A leucine on one helix of the target, a Death-on-curing family protein from the Terrabacteria group, lies where the binding loops of the starting nanobody converge. Every structure and outcome described here is a prediction drawn from models of the two proteins together, not a measurement.

Target sequence: MEFPTLSDVLSIHRLIVAETGGQSGLRDQGLLESALKAAENRHYYEEADVIACAATYAYHLCMAHAFIDGNKRVAAAVSETFLLINGWQLRMENVALVDMFLKIADGALLRDAIEEAFRHHAVAIGG

Starting nanobody: DVQLVESGGGLVQPGGSLRLSCAASESLLSIFFIAWYRQGPGEQRELVAVISIIGKANYADSVKGRFTISRDNAKNMVYLLMSNLRPEDTAVYYCNRLNQSPWGQGTQVTVSS

Predicted structure:
């Protein structure tokens, strides 16, 4: 299982801010590192699969507020990148994906529900 | 709204190579994921390769080791280098933003046995 590095996530954030015109900046690197470790630790200690780890990224990155702007978009991009590099694609329309991350940010969609949604929509690459 | 245009398809013998091109109408830096899909006669469209904005790629098992996806952000181009082609690789190939409408016209690849 391949995990995105801190450098990968910072690169993704930089590209998001460049596109949206939002304010660049990392408010709290410790919160970012903790969110990234949450998914790695689930794999290491709980034998979580790719889809469970992706949901963990989505939840913790979205809720950590580690960046000044773009936290939802980083959470979406990192979770999709993680799925793709580990052999999964999400078959979801962009509108549905945006709606999901809005609900995560509002506290209306928790980690287990995110995992169920990802498991329902995830398809193996080539399948 | 980004337009993606496929090109580079053609007729090739088994074991041959082709390079497909995907031209973007605006900066690729606005596109986090670009994928190549293919659709054979009477089949569903399947993802064969994907590349992220940071250059990390993945492939369907059927093409792994034979196909290489790459992106050139300066030229707004994504490529699919296909090597050791087989008759079962015959399909219309599409580039897309991870299964998003609208789809382009695609480019036909024919590998004749």
């Amino acid at each position: 299982m391949e995990f995105p590095t801190l450098s990968d996530v910072l690169s993704i954030h930089r590209l998001i801010v460049a596109e949206t015109g939002g304010q660049s900046g990392l408010r709290d690197q410790g919160l970012l590192e903790s969110a990234l470790k949450a998914a790695e630790n689930r794999h290491y200690y709980e034998e979580a699969d790719v889809i469970a780890c992706a949901a963990t990224y989505a939840y913790h990155l979205c809720m950590a507020h580690a960046f000044i702007d773009g936290n939802k978009r980083v959470a979406a991009a990192v979770s999709e990148t993680f799925l793709l590099i580990n052999g999964w694609q999400l078959r979801m329309e962009n509108v549905a994906l945006v709606d999901m991350f809005l609900k995560i940010a509002d506290g209306a969609l928790l980690r287990d529900a995110i995992e169920e949604a990802f498991r329902h929509h995830a398809v193996a690459i080539g399948g | 709204d980004v337009q993606l245009v496929e090109s580079g398809g053609g007729l090739v013998q088994p074991g041959g190579s082709l390079r497909l091109s995907c031209a973007a109408s605006e900066s690729l830096l606005s596109i986090f994921f670009i994928a190549w899909y293919r659709q054979g006669p009477g089949e569903q469209r399947e993802l064969v390769a994907v590349i992220s904005i940071i250059g990390k790629a993945n492939y369907a098992d059927s093409v792994k080791g034979r196909f290489t996806i790459s992106r050139d952000n300066a030229k707004n181009m994504v490529y699919l280098l296909m090597s050791n082609l087989r008759p079962e690789d015959t399909a219309v190939y599409y580039c897309n933003r991870l299964n998003q409408s609208p789809w382009g016209q695609g480019t036909q690849v024919t590998v004749s046995s």

Numbering is sequential along each chain and follows no antibody scheme. That leucine, target Leu84, meets binder Phe33 in CDR1, Val50 and Asn58 in CDR2, and Leu98 in CDR3. Each trial modifies the parent sequence, the best design so far, and is compared with it.

Trial 1 puts tyrosine in place of Lys56, a CDR2 residue that forms a salt bridge with target Asp8 and rests against Ile85. Predicted stability is essentially unchanged, and the swap is not kept. The tyrosine hydrogen-bonds to Asp8 and lies against Asp8, Thr81 and Ile85, so added packing may offset the lost charge pair.

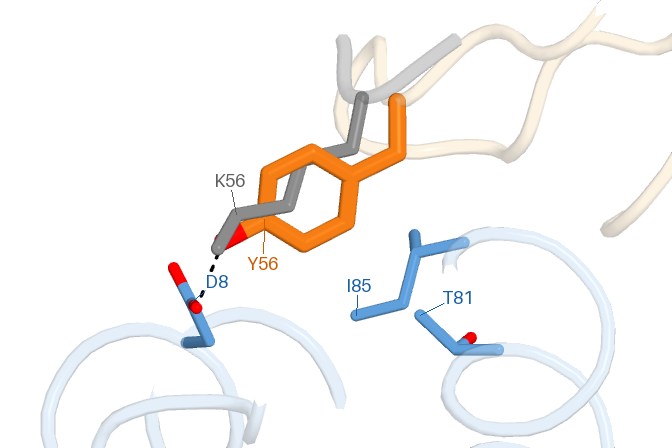
Tyrosine (orange) in place of binder Lys56 (gray), with target Asp8, Thr81 and Ile85 (blue). Only one of the repeated predictions is pictured each time, with dashes for its possible hydrogen bonds; the text follows the consensus of the predictions, so the two can differ.

Trial 2 tests glutamate in place of Gln100, which hydrogen-bonds from CDR3 to target Asn94. The swap is predicted to destabilize the complex and is dropped. No reliable binding geometry emerges, though losing the amide's hydrogen-bond donor is a possible cause.

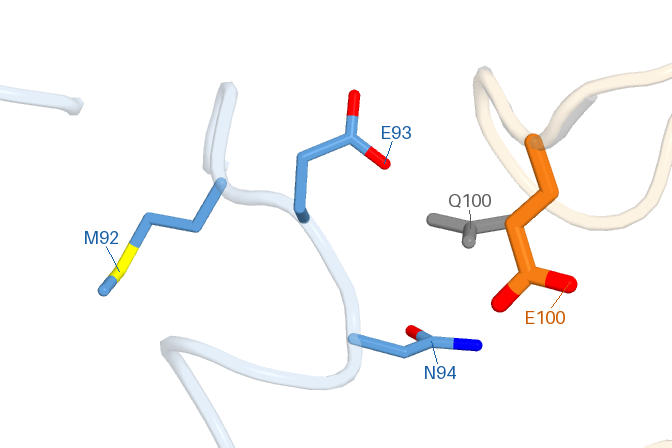
Glutamate in place of Gln100, overlaid on the parent pose near target Met92, Glu93 and Asn94.

Trial 3 combines tyrosine in place of Lys56, glutamate in place of Gln100 and glycine in place of Ser101, a CDR3 residue with no lasting target contact. Together they are predicted to stabilize the complex, and all three enter the parent sequence. Tyr56 repeats its earlier contacts, Glu100 only grazes target Asn94, and Gly101 stays unengaged. Binder Leu98 now meets target Gln89, while binder Asn99 hydrogen-bonds to the target backbone at Leu90. Glycine may let CDR3 settle differently, but it is not tested alone.

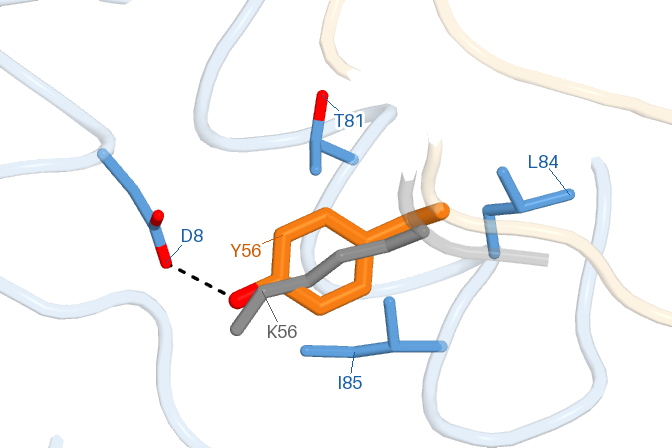
Tyrosine in place of Lys56, with target Asp8, Thr81, Leu84 and Ile85.

Trial 4 introduces serine in place of Phe33 and, in CDR2, tyrosine in place of Ile54 and phenylalanine in place of Tyr59. Phe33 covers target Glu80, Thr81 and Leu84, Ile54 touches target Asp8 and Ile12, and Tyr59 brushes target Ile125. The set is predicted to destabilize the complex greatly and is discarded. The binder's placement is uncertain; lost packing at 33 or crowding at 54 could contribute.

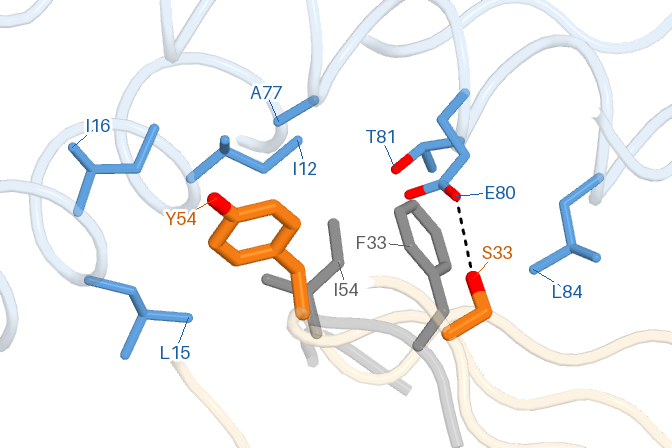
Tyrosine in place of Ile54 and serine in place of Phe33, near target Ile12, Leu15, Glu80 and Leu84.

Trial 5 has serine in place of Asn99, which bonds to the backbone of target Leu90 and leans on Arg91. A large destabilization is predicted, so asparagine stays. Serine holds no steady contact, probably because it is too short, and binder Ser30 also loses target Glu19.

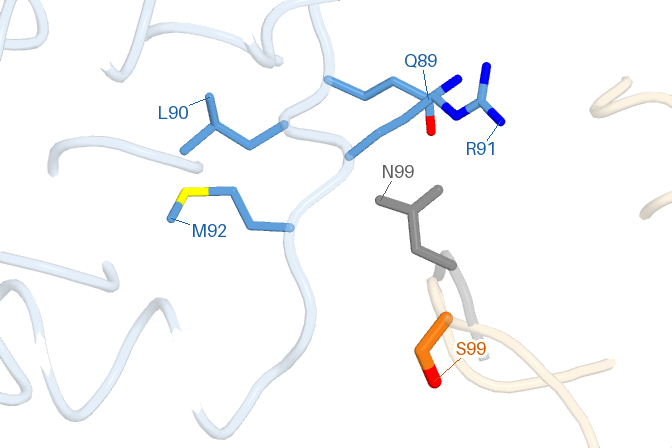
Serine in place of Asn99, beside target Gln89, Leu90, Arg91 and Met92.

Trial 6 brings histidine in place of Leu29 in CDR1, phenylalanine in place of Leu98 and glycine in place of Glu100. Leu29 skims target Leu15 and Glu19, Leu98 meets target Gln89, and Glu100 grazes target Asn94. These swaps are predicted to destabilize the complex severely and are dropped. His29 still skims Leu15, Phe98 keeps Gln89, and Gly100 has no lasting partner. Such small contact changes do not explain the loss.

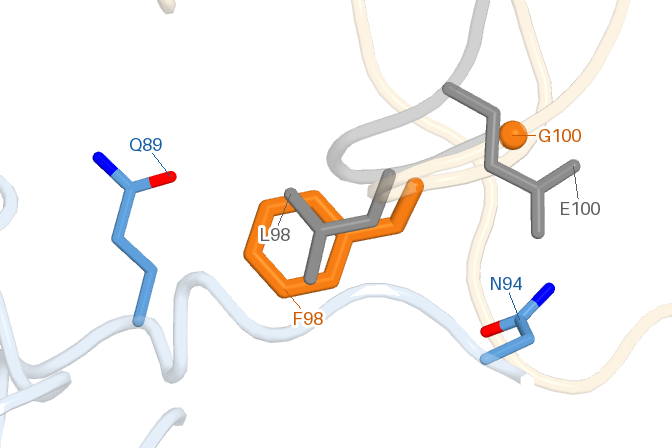
Phenylalanine in place of Leu98 and glycine in place of Glu100, with target Gln89 and Asn94.

Trial 7 uses valine in place of Ile54, which sits against target Asp8 and Ile12. Removing this one carbon is predicted to destabilize the complex sharply, and isoleucine remains. Valine touches target Ser11 and Ile12 but not Asp8, suggesting a poorer fit along this helix.

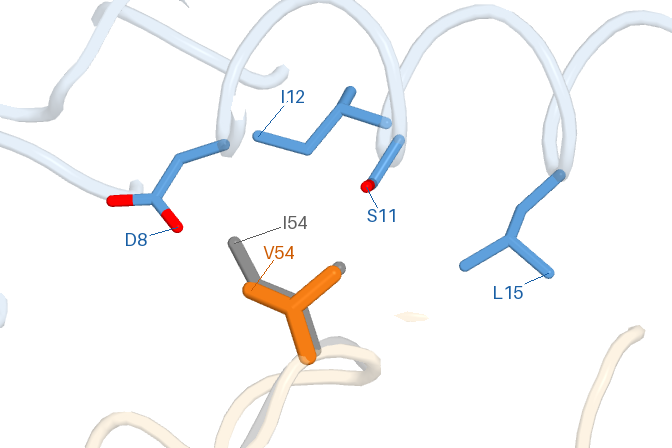
Valine in place of Ile54, with target Asp8, Ser11, Ile12 and Leu15.

Trial 8 joins histidine in place of Phe33, threonine in place of Val50 and glutamate in place of Ile54. Between them, the original side chains cover target Asp8, Ile12, Glu80, Thr81 and Leu84. The modeled complex is far less stable, and the parent sequence stands. No dependable pose is found. All three swaps add polarity, and glutamate may repel Asp8, but their effects cannot be separated.

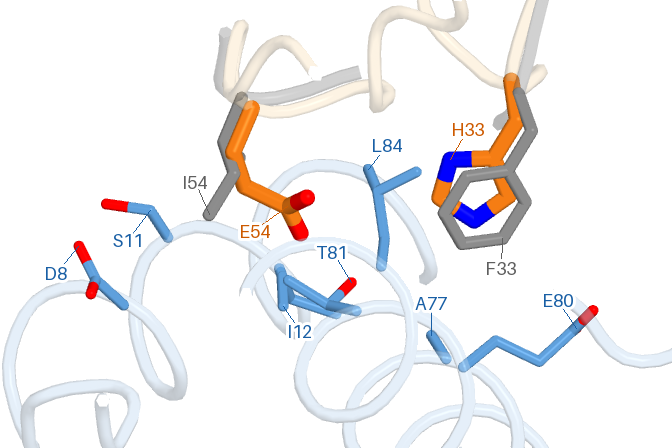
Histidine in place of Phe33 and glutamate in place of Ile54, overlaid on the parent pose near target Asp8, Ile12, Glu80 and Leu84.

Trial 9 sets tyrosine in place of Phe33, over target Glu80, Thr81 and Leu84. The added hydroxyl is predicted to destabilize the complex and is not retained. Tyrosine keeps Glu80 and Leu84 and hydrogen-bonds to the Glu80 backbone, but loses Thr81; binder Leu29 settles onto target Leu15. The new bond may not repay the cost of fitting a larger, more polar ring.

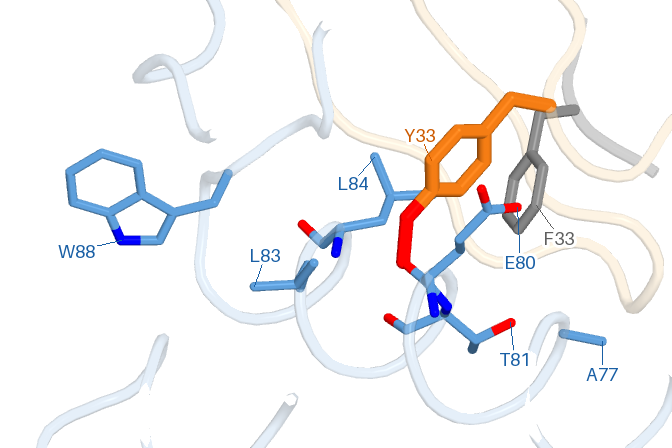
Tyrosine in place of Phe33, with target Glu80, Thr81, Leu84 and Trp88.

Trial 10 carries histidine in place of Tyr56, methionine in place of Asn99 and tyrosine in place of Glu100. The outgoing residues respectively bond to target Asp8, bond to the Leu90 backbone and graze Asn94. Strong destabilization is predicted, and none is kept. The geometry is unresolved, although methionine's inability to reproduce the amide's hydrogen bonding may contribute.

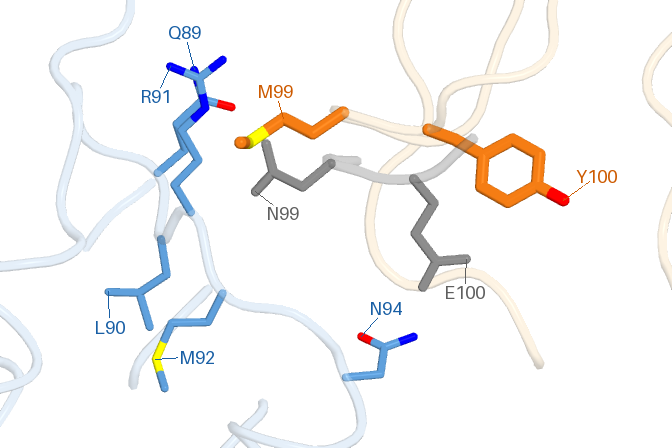
Methionine in place of Asn99 and tyrosine in place of Glu100, near target Leu90, Arg91 and Asn94.

Trial 11 puts serine in place of Phe32, the CDR1 ring lying against target Ile16 and Ala77. This is predicted to destabilize the complex, so phenylalanine stays. Serine makes no persistent contact. Binder Leu29, Asn58 and Glu100 gain packing with target Leu15, Leu84 and Asn94, respectively, apparently too little to compensate for uncovering a nonpolar patch.

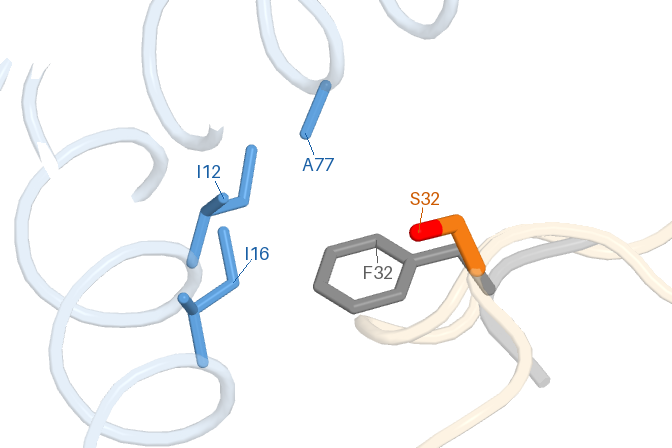
Serine in place of Phe32, with target Ile12, Ile16 and Ala77.

Trial 12 tests glutamine in place of Asn99, the partner of target Leu90 and Arg91. The predicted effect is about neutral, and the parent sequence keeps asparagine. Glutamine hydrogen-bonds to target Glu80 instead, suggesting that an amide can reach a polar partner here where serine cannot.

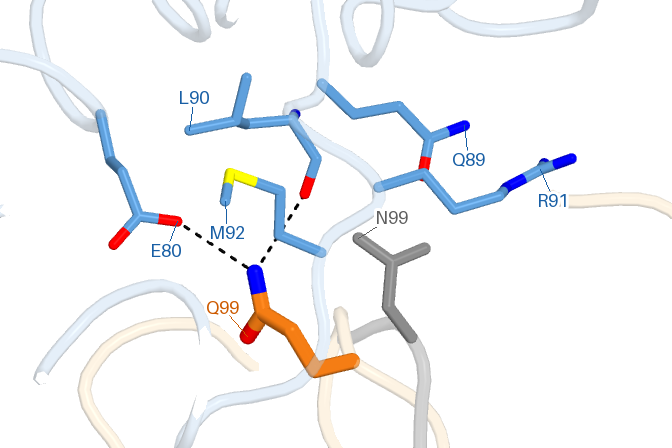
Glutamine in place of Asn99, with target Glu80, Leu90 and Arg91.

Trial 13 alters CDR2 with isoleucine in place of Val50, serine in place of Tyr56 and glycine in place of Asn58. Val50 touches target Leu84, Tyr56 spans target Asp8, Thr81 and Ile85, and Asn58 engages the Leu84 backbone and target Ile125. The combination is predicted to destabilize the complex heavily and is set aside. Without a trustworthy pose, lost hydrogen bonds and packing at 56 and 58 are only a plausible explanation.

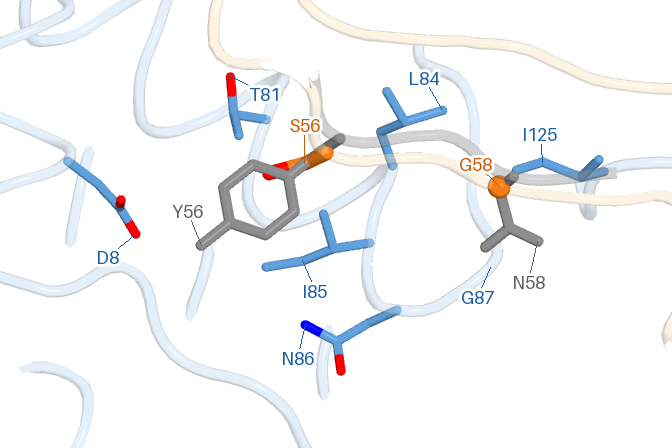
Serine in place of Tyr56 and glycine in place of Asn58, near target Asp8, Leu84, Ile85 and Ile125.

Trial 14 has leucine in place of Phe33, the ring covering target Glu80, Thr81 and Leu84. The swap is predicted to stabilize the complex greatly and joins the parent sequence. Leucine itself retains only Glu80. However, binder Leu29, Asn58 and Arg97 gain packing with target Leu15, Leu84 and Asn94, respectively, while binder Ser30 loses target Glu19. A smaller side chain that remains nonpolar may let the surrounding loops seat better.

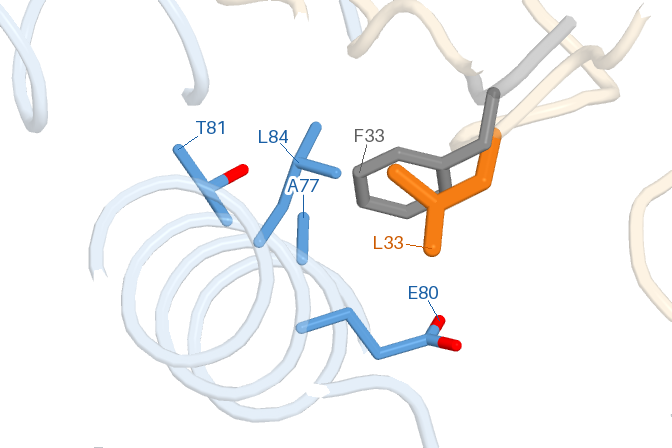
Leucine in place of Phe33, with target Ala77, Glu80, Thr81 and Leu84.

Trial 15 uses leucine in place of Ile54, which now contacts target Asp8, Ser11 and Ile12. The prediction is a much less stable complex, and the swap is dropped. Leucine touches the same residues, but binder Arg97 loses target Asn94 and binder Asn99 loses a hydrogen bond to target Gln89. Different branching may shift the binder enough to disturb CDR3.

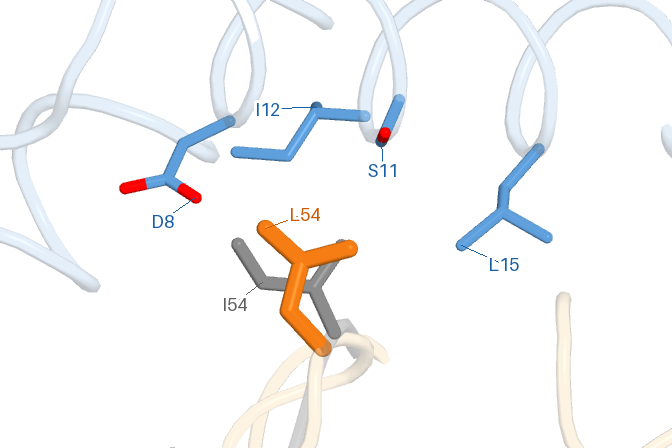
Leucine in place of Ile54, with target Asp8, Ser11, Ile12 and Leu15.

Trial 16 introduces asparagine in place of Ser52, a CDR2 residue in faint contact with target Thr81 and Leu84. It is predicted to stabilize the complex and is kept. Asparagine hydrogen-bonds to Thr81 and rests on Leu84, probably closing a gap that serine leaves. Binder framework residue Asp61 gains a backbone-to-backbone hydrogen bond with target Gly126, while binder Phe32 and Arg97 lose target Ile16 and Asn94, respectively.

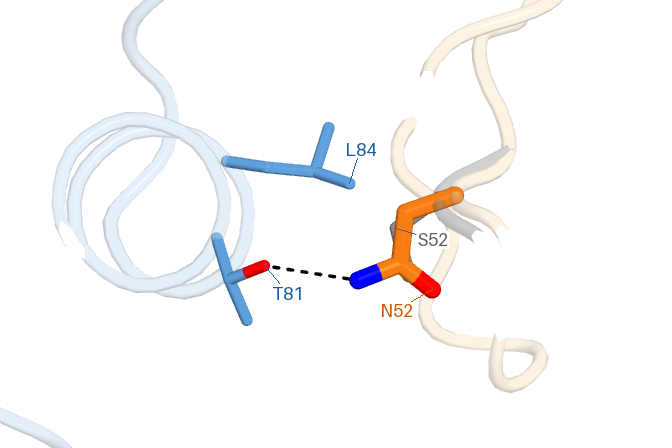
Asparagine in place of Ser52, with target Thr81 and Leu84.

The best design overall carries Leu33, Asn52, Tyr56, Glu100 and Gly101, and is predicted to form a far more stable complex than the starting nanobody, with a confidently modeled interface.

Final sequence: DVQLVESGGGLVQPGGSLRLSCAASESLLSIFLIAWYRQGPGEQRELVAVINIIGYANYADSVKGRFTISRDNAKNMVYLLMSNLRPEDTAVYYCNRLNEGPWGQGTQVTVSS

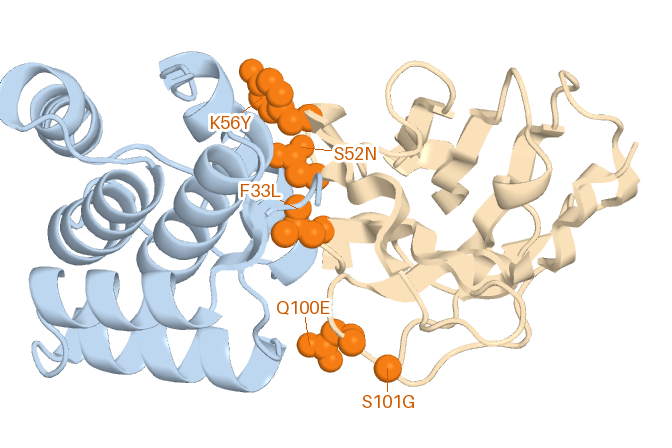
The final complex, with the target pale blue, the binder pale orange and side chains that differ from the start as orange spheres.

The predictions favor closely fitted nonpolar side chains against this target's helices: phenylalanine at binder position 32 over Ala77, leucine rather than an aromatic ring at 33 beside Glu80, and isoleucine at 54 against Asp8, Ser11 and Ile12. They also favor amides that reach polar partners, with asparagine at 52 for target Thr81 and either asparagine or glutamine at 99. Binder Tyr56 and Asn58 supply hydrogen bonds to target Asp8 and the Leu84 backbone, although Asn58 is never varied alone and Tyr56 shows a predicted benefit only alongside Glu100 and Gly101. The models disfavor serine at 32 or 99, tyrosine at 33, glutamate at 100 on its own, and even the conservative valine or leucine at 54.